# Nanobody variants against a Pseudomonadota lipoprotein

The binder, a 121-residue nanobody, covered a mostly helical surface of a lipoprotein from Pseudomonadota, where small side chains lay among aromatic and charged ones. Every complex was a computed model, and effects on binding were inferred from those models rather than measured.

Target sequence: MTLDYLDFDYSEDADGTGTFDAMASVQPAQLVHLQAEVARVLAWAHAGFPGECQPLEDGGTWHYDLRGSQETSAPLALEFDAETSRLSATPGFAGAPRTTVCLTLSGSADFCAGFREAFGLD

Starting nanobody: QVQLVESGGGVVQPGRSLRLSCAASGFTFSDFWEGWYRQAPGKQRELVASIYSSGSIINYADSVKGRFTISRDNSKNTMYLQMNSLKPEDTAVYYCAKFVLERNFLPEIYWGQGTQVTVSS

Folding the sequences together gives this model.
Amino acid sequence: MTLDYLDFDYSEDADGTGTFDAMASVQPAQLVHLQAEVARVLAWAHAGFPGECQPLEDGGTWHYDLRGSQETSAPLALEFDAETSRLSATPGFAGAPRTTVCLTLSGSADFCAGFREAFGLD
Amino acid sequence: QVQLVESGGGVVQPGRSLRLSCAASGFTFSDFWEGWYRQAPGKQRELVASIYSSGSIINYADSVKGRFTISRDNSKNTMYLQMNSLKPEDTAVYYCAKFVLERNFLPEIYWGQGTQVTVSS
């Protein structure tokens, strides 16, 4: 499966456990497409390893952490009056919010090998 | 129309082997999971083995690891389950399943009608 927004970095621990980390930051127009990608990744894991989504230390095969945040910014018009030595600040309208999603998956050696093949992370 | 047809079930003695087949037809293409599930009398349906559409990513239930082998023949759109060293606790109706990823990103599961496997002395 091809991912257009999530770009995973992979790292492996000494015991063969692996971790995939991805971050994506999008404008509102792309948010539905980013959500769809996250859903495809998680649906892949749940369909292939049903009932095994628990931390490895708790006897599971894979687990994940999904976090999101939204940010807005507003421009500030700044003007200096040389006669009064005063700085004036006029707030503008906030721009469209930016959404950032962080998705982390951890899994057994078999899970991680499968994940790399399925999503083309050779 | 979409069909999954299981075959190869039967009655065998403990320690013997069976090979199940699941022929798929009518599917528009999906690059996703397939698998074998089983349901014993009075129990919930459980995963036996799953295989990703590439054929190289495979997961087995702990109770069948080392005894059962899942495989595919892509040219025939057929999935197999080789069941060796059968035990009475393997007695169940075996179902093949195919997961299809739809446009709304919710996977749909299609099931066969099931084939009975009975392991008894």
């Amino acid at each position: 499966m091809t991912l257009d927004y999530l770009d995973f970095d992979y790292s492996e621990d000494a015991d063969g456990t692996g971790t995939f980390d991805a971050m994506a930051s999008v404008q509102p127009a792309q948010l539905v497409h980013l959500q769809a990608e996250v859903a495809r990744v998680l649906a892949w894991a749940h369909a292939g390893f049903p009932g095994e989504c628990q931390p490895l230390e708790d006897g599971g095969t894979w687990h994940y952490d999904l976090r999101g945040s939204q940010e807005t910014s507003a421009p500030l018009a700044l003007e200096f009056d040389a006669e009064t030595s005063r700085l004036s600040a006029t707030p503008g309208f906030a721009g469209a919010p930016r959404t950032t999603v962080c998705l982390t998956l951890s899994g057994s050696a078999d899970f991680c090998a499968g994940f790399r093949e399925a999503f083309g992370l050779d | 129309q979409v069909q999954l047809v299981e075959s190869g079930g039967g009655v065998v003695q403990p320690g013997r082997s069976l090979r199940l087949s699941c022929a798929a037809s009518g599917f528009t293409f999906s690059d996703f999971w397939e698998g074998w599930y089983r349901q014993a009398p009075g129990k919930q349906r459980e995963l036996v083995a799953s295989i990703y559409s590439s054929g190289s990513i495979i997961n087995y239930a702990d109770s069948v690891k080392g005894r059962f082998t899942i495989s595919r023949d892509n040219s025939k759109n057929t999935m197999y389950l080789q069941m060796n060293s059968l035990k009475p606790e393997d007695t169940a109706v075996y179902y093949c399943a195919k997961f299809v990823l739809e446009r709304n990103f919710l996977p749909e599961i299609y099931w066969g009608q099931g084939t009975q496997v009975t392991v008894s002395s």

Numbering is sequential along each chain and follows no antibody scheme. The site comprised the target's N-terminus, the helical stretch from Ala36 to Gly48, the following loop, and a second helical patch around Glu117. Each round modified the best design so far, called the reference, which was initially the starting nanobody.

## Round 1

Replacing Phe32 with Leu, Trp33 with Met, Leu101 with Gln and Pro107 with Tyr gave a variant predicted to bind worse. In the reference, Trp33 lay against target Trp44, Ala47, Gly48 and Phe49 and hydrogen-bonded to the Trp44 backbone, while binder Phe32 covered target Met1, Ala43 and Trp44. Losing both rings probably thinned this packing, but the variant could not be placed reliably, so its contacts were unknown.

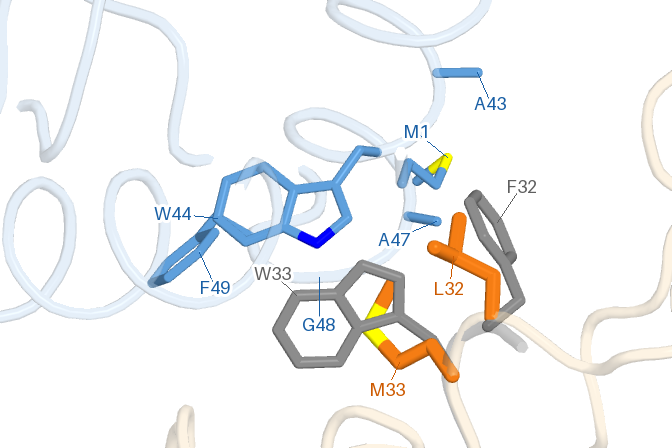
Trp33 to Met and Phe32 to Leu, overlaid on the reference pose, with old side chains gray, new ones orange and target residues, including Met1 and Trp44, blue. Only one of the repeated predictions is pictured each time, with dashes for its possible hydrogen bonds; the text counts only contacts that most of the models share.

## Round 2

Phe32 to Arg, Trp33 to Met, Phe99 to Leu and Phe105 to Arg together worsened predicted binding. Phe99 had rested on target Ala47, and Phe105 on target Ala36. No dependable pose emerged, perhaps because four rings were removed and two charges brought to largely nonpolar contacts.

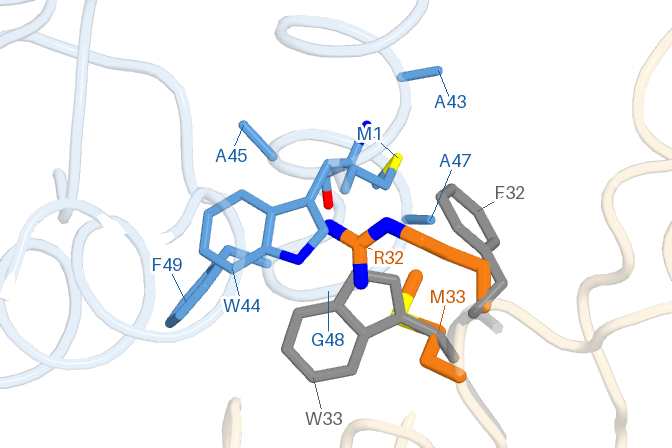
Phe32 to Arg and Trp33 to Met on the reference pose, near target Met1, Ala43 and Trp44.

## Round 3

With Trp33 to Val, Asn59 to Leu, Phe105 to Arg and Pro107 to Val, the nanobody was predicted to bind worse. Asn59 had formed hydrogen bonds with target Glu52 and the Gly48 backbone, which a leucine side chain cannot do. Valine also lacks tryptophan's reach. Either loss may have mattered, although the variant's placement was uncertain.

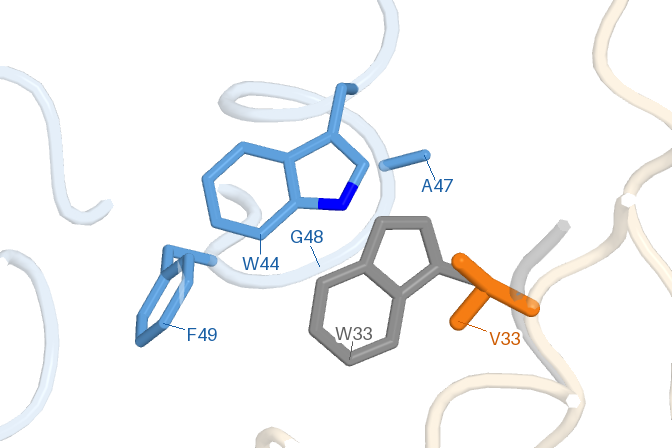
Trp33 to Val on the reference pose, beside target Trp44, Ala47, Gly48 and Phe49.

## Round 4

Ser56 to Lys, Asn59 to Phe, Phe105 to Val and Pro107 to Arg led to worse predicted binding. Ser56 had hydrogen-bonded to target Glu117, and Pro107 had sat against target Ala43. Lysine can pair with glutamate, but there was no trustworthy pose to show this, and enlarging three compact residues may have crowded the interface.

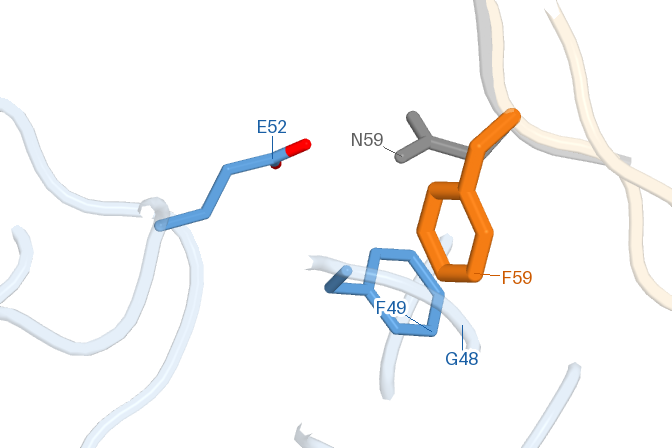
Asn59 to Phe on the reference pose, with target Gly48, Phe49 and Glu52.

## Round 5

A variant carrying Trp33 to Tyr and Ser50 to Ala was predicted to bind worse. Both original side chains had hydrogen-bonded to the target backbone, Ser50 doing so at Gly48. Alanine has no hydroxyl, and tyrosine positions its donor differently from tryptophan, so both bonds may have failed. The model was too uncertain to confirm this.

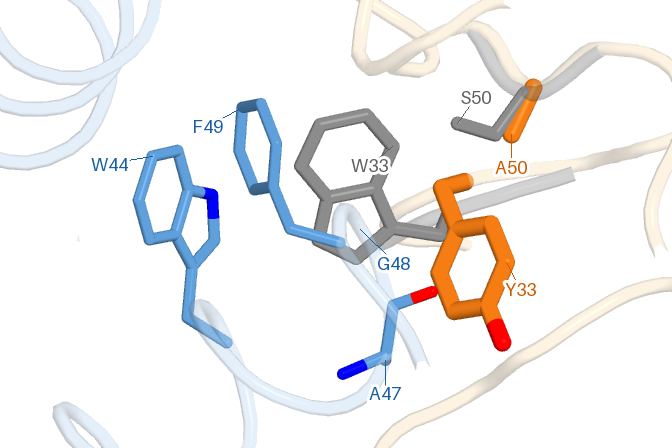
Trp33 to Tyr and Ser50 to Ala on the reference pose, near target Trp44 and Gly48.

## Round 6

Predicted binding was worse after Ser50 to Arg, Ser54 to Gly, Leu101 to Thr and Phe105 to Val. These replacements removed the Ser54 hydroxyl that had bonded to target Glu117 and shortened a side chain that had touched target Met1 and Arg40. Arginine was probably too long for the space beside target Gly48, though no reliable pose was obtained. The starting nanobody remained the reference.

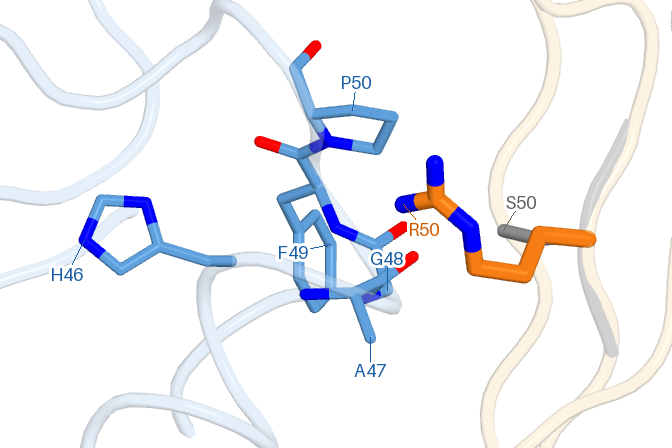
Ser50 to Arg on the reference pose, against target His46 through Pro50.

## Round 7

Ser50 to Thr and Phe105 to Tyr produced a variant predicted to bind far better. Thr50 kept the hydrogen bond to the target Gly48 backbone and also packed against that residue. Its extra methyl group plausibly filled the room left where glycine has no side chain. Tyr105 retained the contact with target Ala36 and extended to Ala39. This round did not separate the two replacements, and both entered the reference.

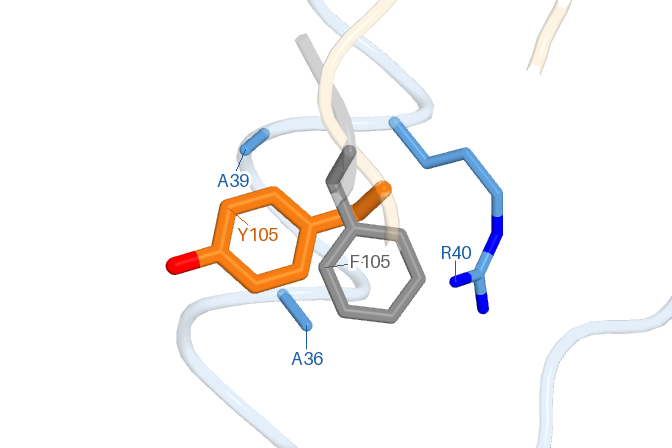
Phe105 to Tyr beside target Ala36, Ala39 and Arg40.

## Round 8

Thr50 to Ser with Asn104 to Gly made predicted binding far worse. Ser50 still hydrogen-bonded to target Gly48 but no longer packed against it. Gly104 grazed target Arg40, whereas Asn104 had made no consistent contact. Because binder Tyr105 was still present, the lost packing at position 50 was a plausible cause, although glycine might also have loosened CDR3.

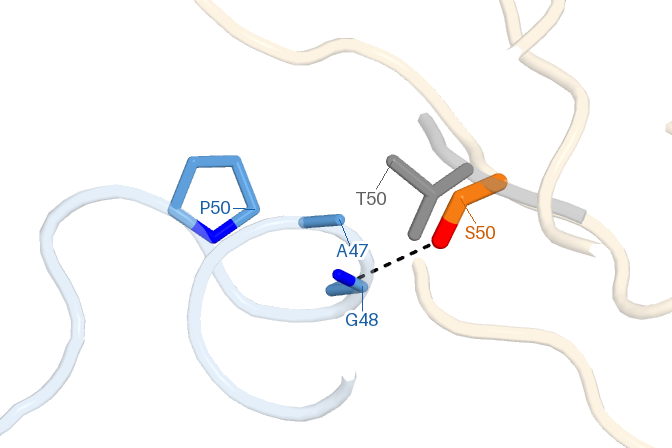
Thr50 to Ser near target Ala47, Gly48 and Pro50.

## Round 9

Asn104 to Gly and Tyr105 to Phe left predicted binding about the same. The Gly104 backbone formed a hydrogen bond with target Arg40, while Phe105 gave up the packing on target Ala36 and Ala39 and only brushed Arg40. These changes may have offset each other. Tolerance of Gly104 here also pointed to Thr50 as the main factor in rounds 7 and 8. Neither replacement was carried forward from this round.

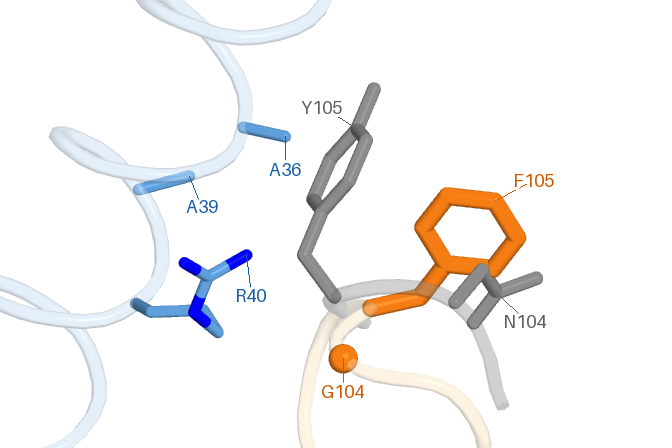
Tyr105 to Phe and Asn104 to Gly, with target Ala36, Ala39 and Arg40.

## Round 10

The variant with Trp33 to Thr and Leu106 to Pro was predicted to bind far worse. Threonine was probably too small to span target Trp44 through Phe49 as tryptophan had. Leu106 had lacked a persistent target contact, but proline could have distorted CDR3. Without a credible pose, these explanations could not be distinguished.

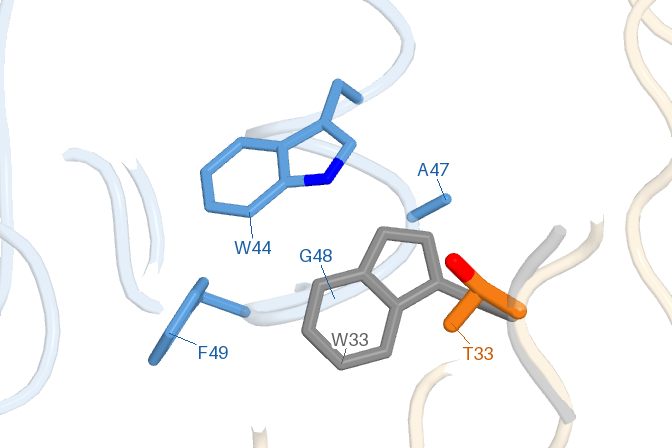
Trp33 to Thr on the reference pose, facing target Trp44, Ala47, Gly48 and Phe49.

## Round 11

Thr50 to Tyr and Tyr105 to Trp gave much worse predicted binding. Both added bulk where the reference already touched the target, at Gly48 and at Ala36 and Ala39, respectively. The variant's position was unresolved, but a ring seemed unlikely to fit where threonine had reached the target backbone.

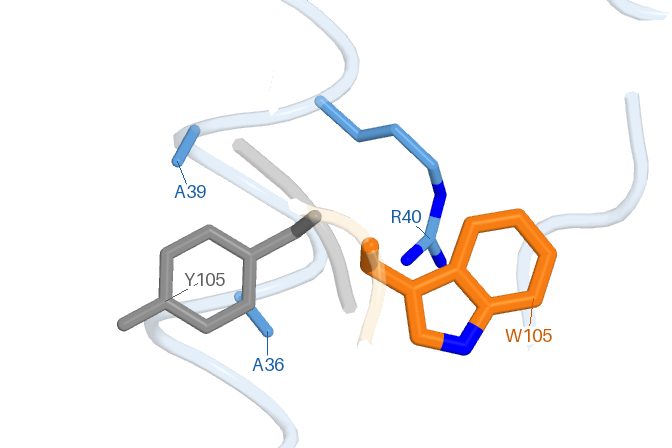
Tyr105 to Trp on the reference pose, near target Ala36, Ala39 and Arg40.

## Round 12

After Ile57 to Tyr and Tyr105 to Ile, the nanobody was predicted to bind far worse. Ile57 had fitted against target Gly114 and Glu117. Tyrosine may have overfilled that spot, while isoleucine at binder position 105 offered no flat ring to the target's alanines. No reliable complex was available to check either idea.

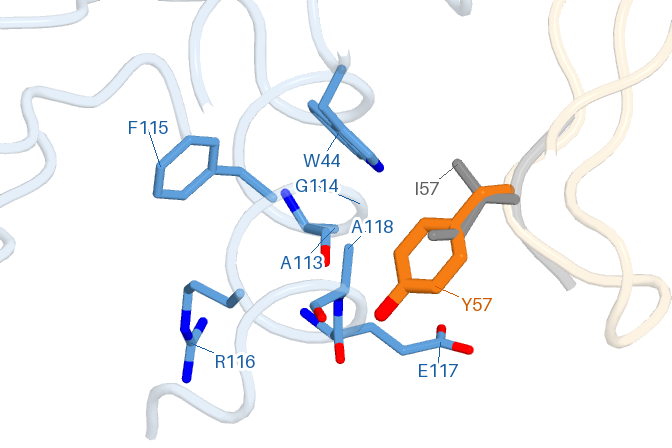
Ile57 to Tyr on the reference pose, with target Trp44 and Ala113 through Ala118.

## Round 13

Combining Phe32 to Tyr, Thr50 to Ser, Ser56 to Tyr and Tyr105 to Met greatly worsened predicted binding. As in round 8, the threonine beside target Gly48 lost its methyl group. A bulky ring also replaced the small hydrogen-bond donor at target Glu117. The new contacts were uncertain, and no single cause could be assigned.

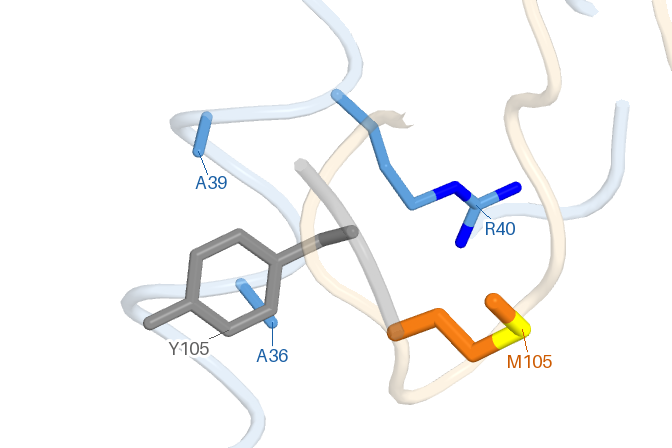
Tyr105 to Met beside target Ala36, Ala39 and Arg40.

## Round 14

Trp33 to Val and Ile57 to Asn yielded a design predicted to bind far worse. Valine could not supply the side-chain hydrogen bond to target Trp44, and asparagine put a polar group where isoleucine had met target Gly114. Packing on both helical patches probably suffered, although the variant had no well-defined pose.

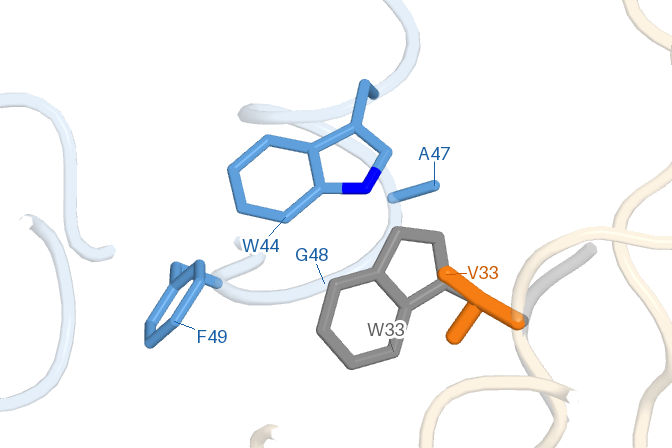
Trp33 to Val on the reference pose, alongside target Trp44, Ala47, Gly48 and Phe49.

## Round 15

The variant with Phe29 to Ser, Phe99 to Leu, Asn104 to Gly and Tyr105 to Phe was predicted to bind better and became the reference. Leu99 lay against target Ala43, whereas Phe99 had met Ala47. Gly104 and Phe105 lightly touched target Arg40, and Phe105 also grazed target Ala36. Position 29 had no stable contact before or after.

Elsewhere, binder Asp31, Leu101 and Arg103 gained contacts with target Met1, Trp44 and Thr2, respectively. Binder Phe32 left target Trp44, Trp33 left target Phe49, and Thr50 lost its hydrogen bond to target Gly48. Since the replacements at 104 and 105 had been neutral together in round 9, Leu99, Ser29 or both may have let the interface settle more favorably.

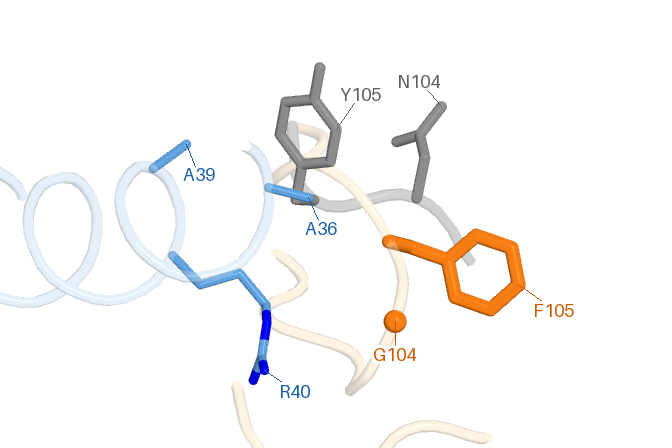
Tyr105 to Phe and Asn104 to Gly near target Ala36, Ala39 and Arg40.

## Round 16

Predicted binding became far worse with Trp33 to Gly and Leu101 to Val. Both original residues had packed against target Trp44, and Leu101 had also reached target Met1. Deleting one side chain and shortening the other probably hollowed out the interface, and the variant could not be positioned with confidence.

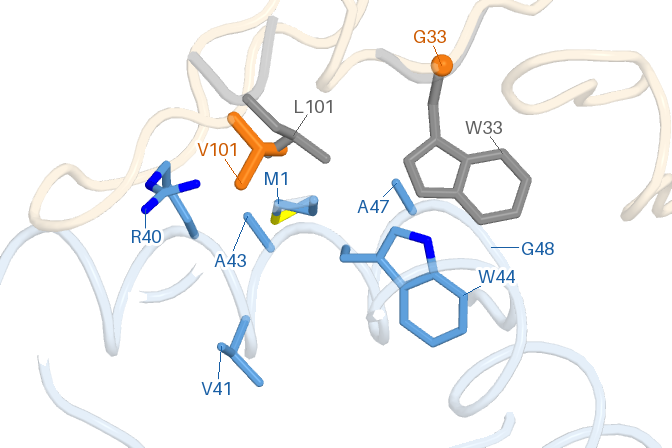
Leu101 to Val and Trp33 to Gly on the reference pose, near target Met1, Trp44 and Gly48.

## Final design and the target's preferences

The round 15 variant ranked best, with a confidently modelled interface, and was predicted to bind far better than the start. Its net replacements were Phe29 to Ser, Ser50 to Thr, Phe99 to Leu and Asn104 to Gly.

Final nanobody: QVQLVESGGGVVQPGRSLRLSCAASGFTSSDFWEGWYRQAPGKQRELVATIYSSGSIINYADSVKGRFTISRDNSKNTMYLQMNSLKPEDTAVYYCAKLVLERGFLPEIYWGQGTQVTVSS

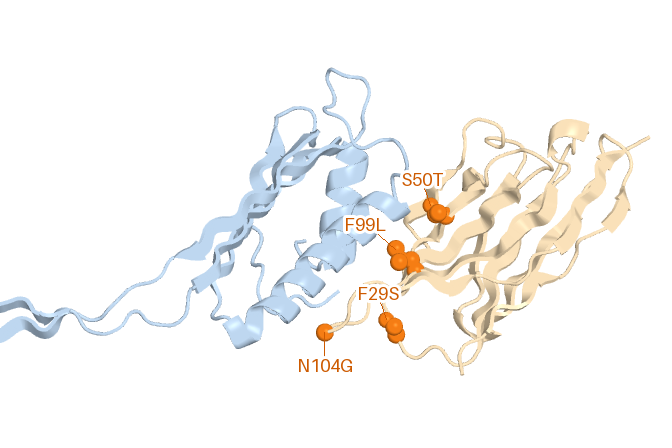
The whole final complex, with the target pale blue, the binder pale orange and side chains that differ from the start as orange spheres.

The predictions favored a nonpolar center, with binder Trp33 packing on the target helix and hydrogen-bonding to its backbone. Around it, Tyr52 and Leu101 met target Trp44, Leu99 and Pro107 met target Ala43, and Ile57 met target Gly114. Polar contacts completed the site: Ser54 and Ser56 with target Glu117, Asn59 with the target Gly48 backbone, the Glu102 backbone with target Arg40, and Arg103 in a salt bridge with target Asp4. Small, branched threonine appeared preferable at binder position 50, although its hydrogen bond did not persist in the final model.

The predictions disfavored variants that replaced Trp33, put large side chains at binder positions 50, 56 or 59, or exchanged Ile57 for an aromatic or polar residue. Every variant carried several replacements, so these preferences for individual positions remained inferences.